Side-chain swaps in an antibody Fv against a Sel1 repeat protein

The target is a Sel1 repeat family protein from Plectus sambesii.

Target sequence: MYGMGKGVPQSDEEAVKWSRKAAEQGYAEAQFIMGMMYQEGKGVPQSDEEAVKWYKKAAGQGLAEAQANLGVMYQNGQGVPRSDEEAVKWYKKAAGQGLAEAQAYLALINMEKPGDQ

Starting Fv, numbered sequentially along each chain: VH: EVQLVESGGALVQPGRSLRLSCAASGFTFSNYIMHWVRQAPGKGLEWVSGIIGSGDTIGYADSVKGRFTISRDNAKNSLYLQVNSLRAEDTALYYCVKTELEETSSGIVFFYLDYWGQGTLVTVSS VL: DIVMTQFPLSLPVTPGEPASISCRSSQSVLFSSGNTYLDWYLQKPGQSPQLLIYLYSNRFSGVPDRFSGSGSGTDFTLKISRVEAEDVGVYYCMQSYKGYTFGQGTRLEIK

All structures and effects here are computed rather than measured, with each outcome drawn from a comparison of predicted interfaces.

Round 1. The swap VL Y56→V, in CDR-L2, is predicted to make the Fv bind the target worse. The tyrosine has no steady contact with the target, yet with valine the complex cannot be placed reliably. The contacts do not explain the loss, and the starting design remains the current lead.

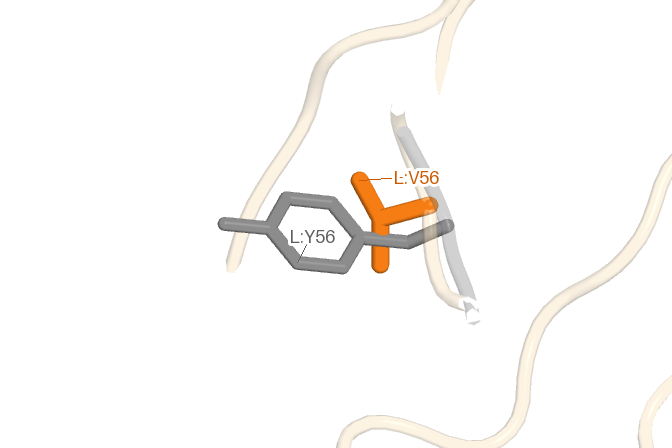
VL Y56→V, with no target residue near enough to draw; close-ups show the old side chain in gray, the new one in orange and target residues in blue. In every panel, a dashed line is a polar contact in that particular model; some don't hold up in repeat predictions, and the text doesn't count them.

Round 2. The binder with VH F111→T, in CDR-H3, is predicted to outbind the current lead by a wide margin. Phenylalanine lies against target Q103, A104 and A107, whereas threonine touches only A104. In CDR-H1, VH S30 gains a hydrogen bond to target E112, and VH N31 meets target M111 and bonds to the E112 backbone. VH I58 loses its backbone bond to target G98, and VH V109 leaves target L108. A smaller side chain may let VH settle more comfortably on this alanine-rich helix face. The swap is carried forward.

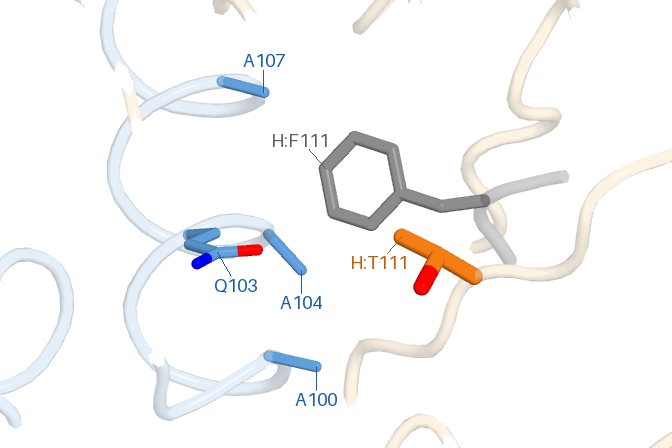
VH F111→T beside target A100, Q103, A104 and A107.

Round 3. For VL S33→Y, in CDR-L1, the computed effect on binding is strongly unfavorable. Serine hydrogen-bonds to target E101, while the tyrosine variant has no dependable bound structure. The ring probably carries its hydroxyl too far out to replace that short link. Serine stays.

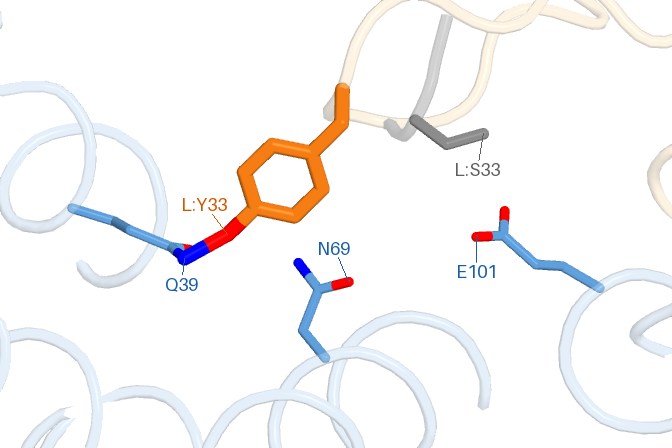
VL S33→Y with target Q39, N69 and E101.

Round 4. Together, VH S30→Y in CDR-H1 and VL Y97→N in CDR-L3 are expected to make the Fv bind far worse. In the current lead, VH S30 bonds to target E112. VL Y97 hydrogen-bonds to target E65, rests against E65 and L99, and pairs its backbone with that of target A100. The double variant's placement is uncertain, and this round cannot divide the loss between the swaps. Neither is kept.

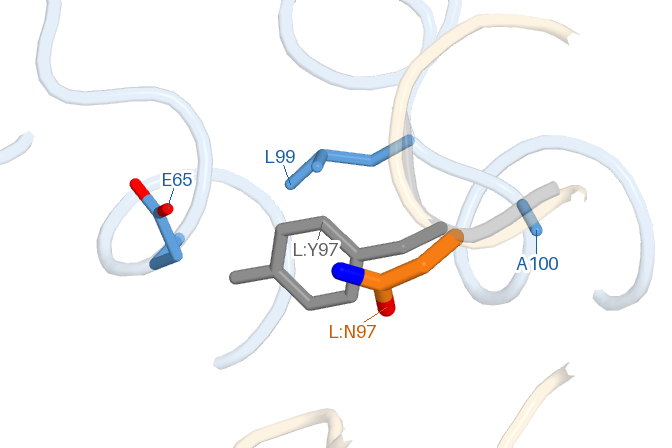
VL Y97→N with target E65, L99 and A100.

Round 5. The binder with VH L101→Y, in CDR-H3, is predicted to underperform the current lead. Leucine covers a nonpolar patch made of target A104, A107, L108 and M111, but tyrosine reaches only the last two. Hydrogen bonds also disappear from VH S30 to target E112, VL S32 to target N69 and VL N35 to target E101. The long, flat ring seems to fit over the alanines less well than branched leucine, which is retained.

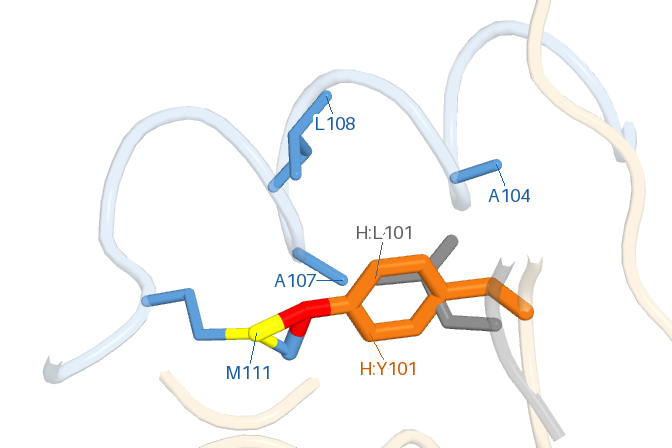
VH L101→Y against target A104, A107, L108 and M111.

Round 6. The modelled effect of VL F31→Y, in CDR-L1, is a large loss of binding. Phenylalanine nestles against target E65, L99 and E101, and adding a hydroxyl leaves no trustworthy arrangement of the complex. The site may be unable to take that polar group without rearranging. The current lead is unchanged.

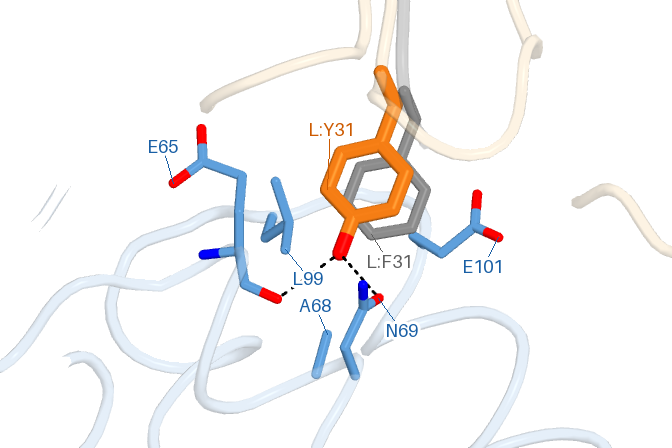
VL F31→Y among target E65, A68, N69, L99 and E101.

Round 7. Combining VL F31→Y with VL G99→I, in CDR-L3, makes predicted binding much worse. Here the tyrosine keeps the ring contacts and hydrogen-bonds to target N69 and the backbone of target E65, while isoleucine preserves the backbone bond to target G98. However, the Fv shifts: VH I58 comes against target G98, and VH S30 and N31 lose their hold on target M111 and E112. The new bonds apparently do not repay that movement. Since the tyrosine alone is already costly, the isoleucine's share is unclear, and both are dropped.

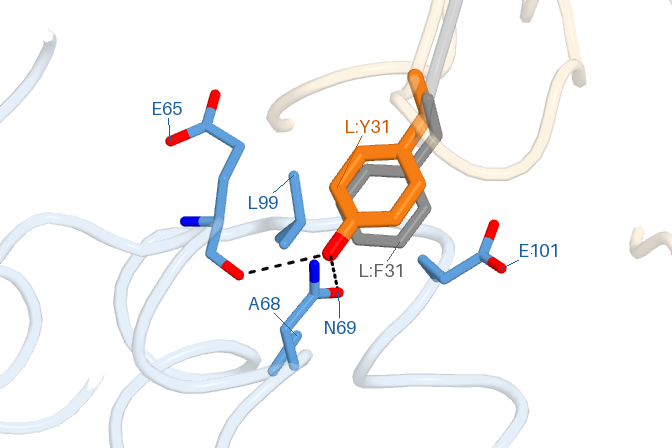
VL F31→Y in the double swap, with target E65, A68, N69, L99 and E101.

Round 8. The Fv carrying VH D56→T, in CDR-H2, falls far short of the current lead in computed binding. Aspartate forms a salt bridge with target K92, which neutral threonine cannot do. The variant has no reliable placement, so the missing charge is a likely cause but remains an inference. Aspartate stays.

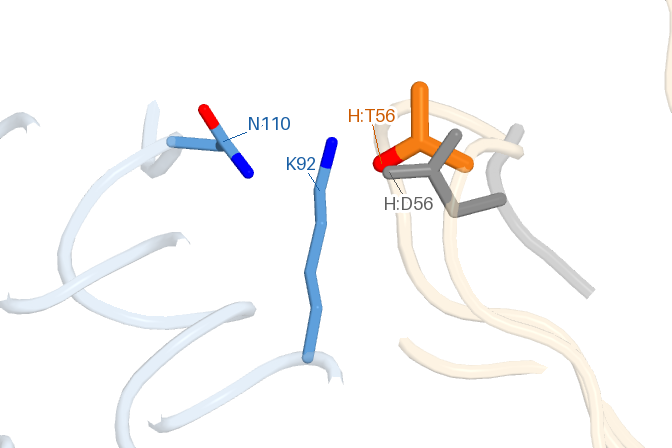
VH D56→T, laid onto the earlier design's pose, with target K92 and N110.

Round 9. For VL Y97→S, the predicted effect on binding is strongly unfavorable. Serine has a hydroxyl but lacks the ring that lies on target E65 and L99, and it is probably too short to bond to E65 as tyrosine does. No well-defined complex emerges, and the swap is discarded.

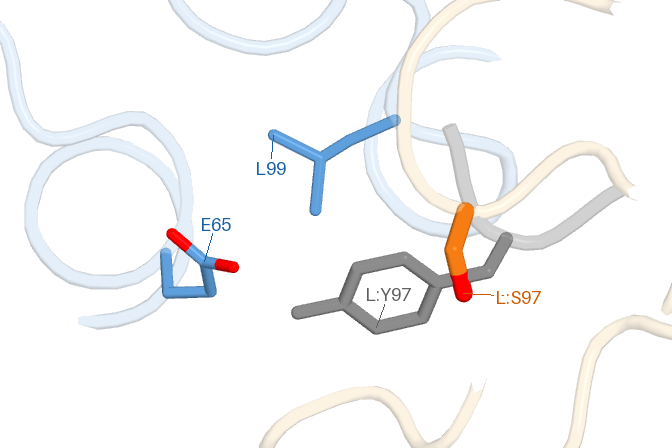
VL Y97→S beside target E65 and L99.

Round 10. VH V109→P, in CDR-H3, is predicted to make the Fv bind better. Valine touches target A104 and Y105, and proline keeps both while adding L108. VH Y32 now meets target M111 and VH I108 meets target E101, although VL N35 loses its hydrogen bond to that glutamate. Proline's ring restricts the backbone and may hold the loop in a shape that suits the helix. This variant becomes the current lead.

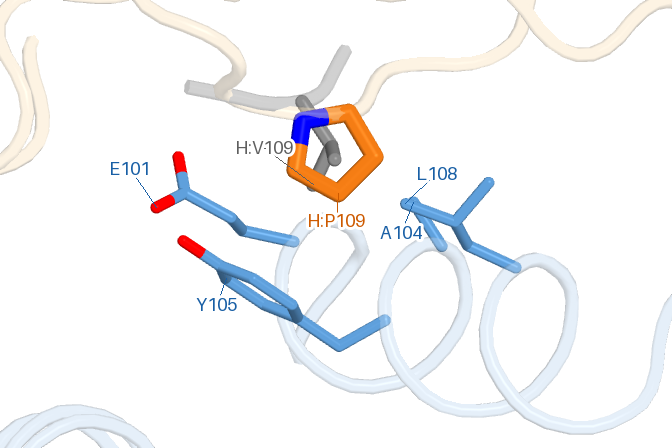
VH V109→P with target E101, A104, Y105 and L108.

Round 11. The binder with VH I108→L, also in CDR-H3, is expected to underperform the current lead. Isoleucine sits against target E101, whereas leucine only grazes E101 and Y105. VL Y37 gains contact with target A100. Moving the side-chain branch away from the backbone may loosen the local fit, and isoleucine is kept.

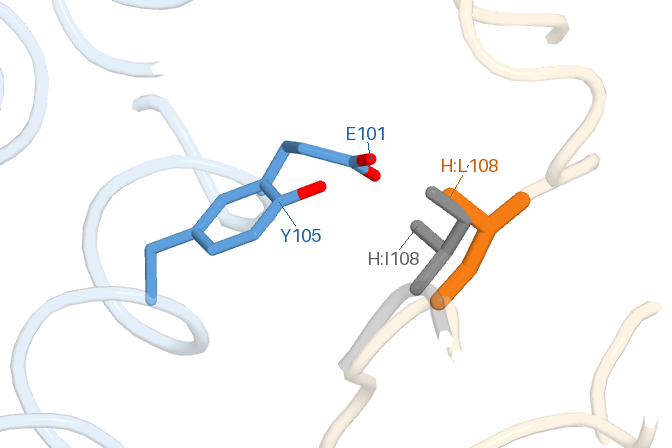
VH I108→L near target E101 and Y105.

Round 12. The computed effect of VH I108→P on binding is highly unfavorable. Proline keeps the contact with target E101 and adds Y105, while VH I58 regains its backbone bond to target G98 and VL Y37 meets target A100. These gains do not account for the result, though consecutive prolines might strain the loop. The current lead stands.

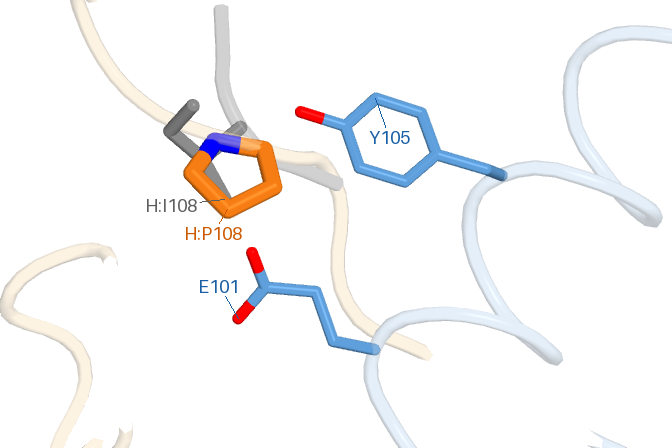
VH I108→P near target E101 and Y105.

Round 13. VL Y97→W is predicted to make the Fv bind much worse. Tryptophan preserves the packing against target E65 and L99 and the backbone bond to target A100, but loses the hydrogen bond to E65. An aromatic ring alone thus appears insufficient, and the extra bulk may add to the cost. Tyrosine stays.

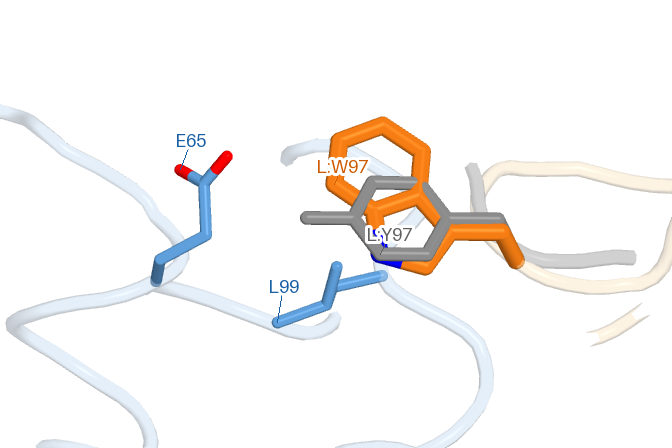
VL Y97→W beside target E65 and L99.

Round 14. The binder with VL Y97→Q trails the current lead in modelled binding. Glutamine merely brushes target E65 and L99 and makes neither of tyrosine's hydrogen bonds, while VL N35 recovers its bond to target E101. That recovery might be why the loss is milder than with serine or tryptophan, but the contacts do not settle it. The swap is not kept.

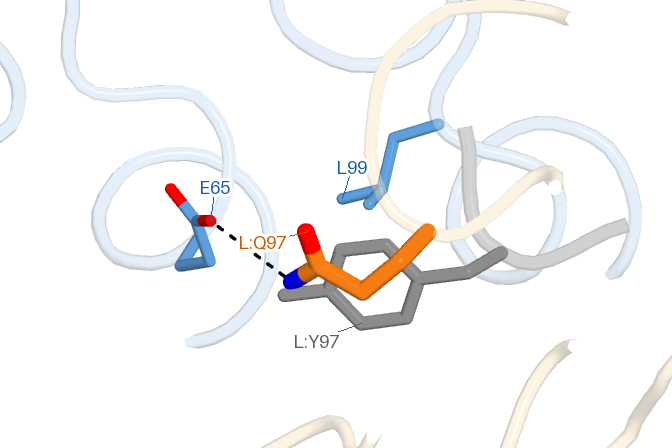
VL Y97→Q beside target E65 and L99.

Round 15. For VH S54→N in CDR-H2 together with VH E103→K in CDR-H3, the predicted effect on binding is favorable. The serine has no steady target contact, and the asparagine only just reaches target N110. Lysine rests on target L108, as glutamate does in the current lead, and VH S30 gains a backbone hydrogen bond with target N110. A positive charge may suit the neighborhood of target E112, although no salt bridge appears. Neither swap can be credited alone, and both are carried forward.

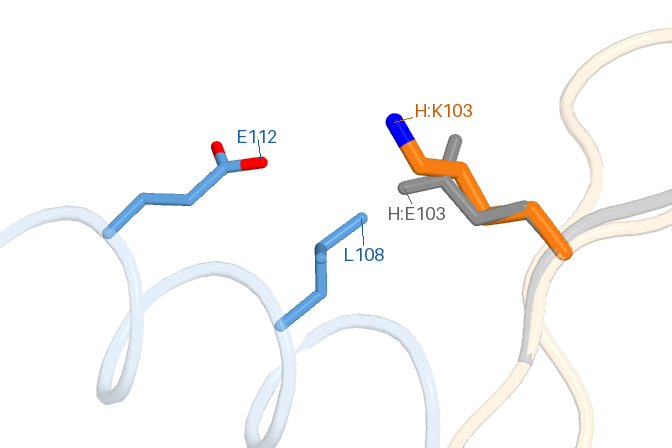
VH E103→K with target L108 and E112.

Round 16. VL S33→H is expected to make the Fv bind worse. Histidine exchanges serine's hydrogen bond to target E101 for one to target N69, and VL Y37 no longer packs against E101. Taken with round 3, this suggests that the position suits a small hydrogen-bond donor facing the glutamate. Serine is retained.

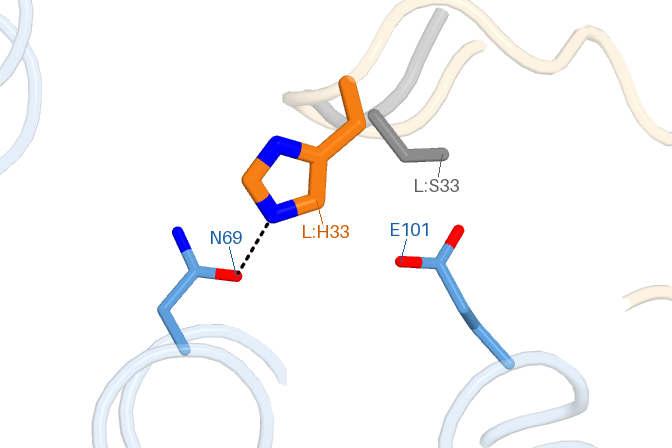
VL S33→H with target N69 and E101.

The best design overall comes from round 15 and carries VH S54→N, E103→K, V109→P and F111→T, with VL unchanged. It is predicted to bind far better than the starting Fv, and its interface is modelled with confidence.

Final Fv: VH: EVQLVESGGALVQPGRSLRLSCAASGFTFSNYIMHWVRQAPGKGLEWVSGIIGNGDTIGYADSVKGRFTISRDNAKNSLYLQVNSLRAEDTALYYCVKTELEKTSSGIPFTYLDYWGQGTLVTVSS VL: DIVMTQFPLSLPVTPGEPASISCRSSQSVLFSSGNTYLDWYLQKPGQSPQLLIYLYSNRFSGVPDRFSGSGSGTDFTLKISRVEAEDVGVYYCMQSYKGYTFGQGTRLEIK

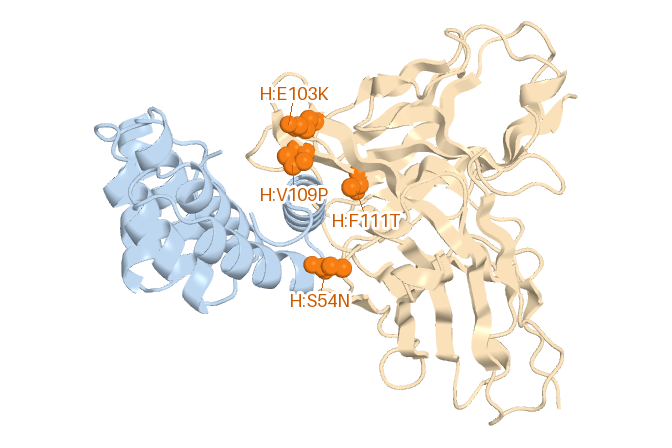
The whole final complex, with the target in pale blue, the binder in pale orange and the side chains that differ from the start as orange spheres.

Against this target, the predictions favor compact CDR-H3 side chains on the helix face running from target A104 to M111: leucine at VH 101, proline at VH 109 and threonine at VH 111, with isoleucine at VH 108 against target E101. Around that core, VH N31 and Y32 cover target M111, and an acidic residue at VH 56 pairs with target K92. Asparagine at VH 54 and lysine at VH 103 are favored as a pair.

In VL, the predictions favor phenylalanine at 31 and tyrosine at 97 against target E65 and L99, with the tyrosine also bonding to E65. The hydroxyls of VL S33 and Y37 engage target E101, and the backbones of VL Y97 and G99 pair with target A100 and G98. The predictions argue against aromatic bulk at VH 101, VH 111 or VL 33, a hydroxyl on the VL 31 ring, loss of the VH 56 charge, leucine or proline at VH 108, and every replacement tried for VL Y97.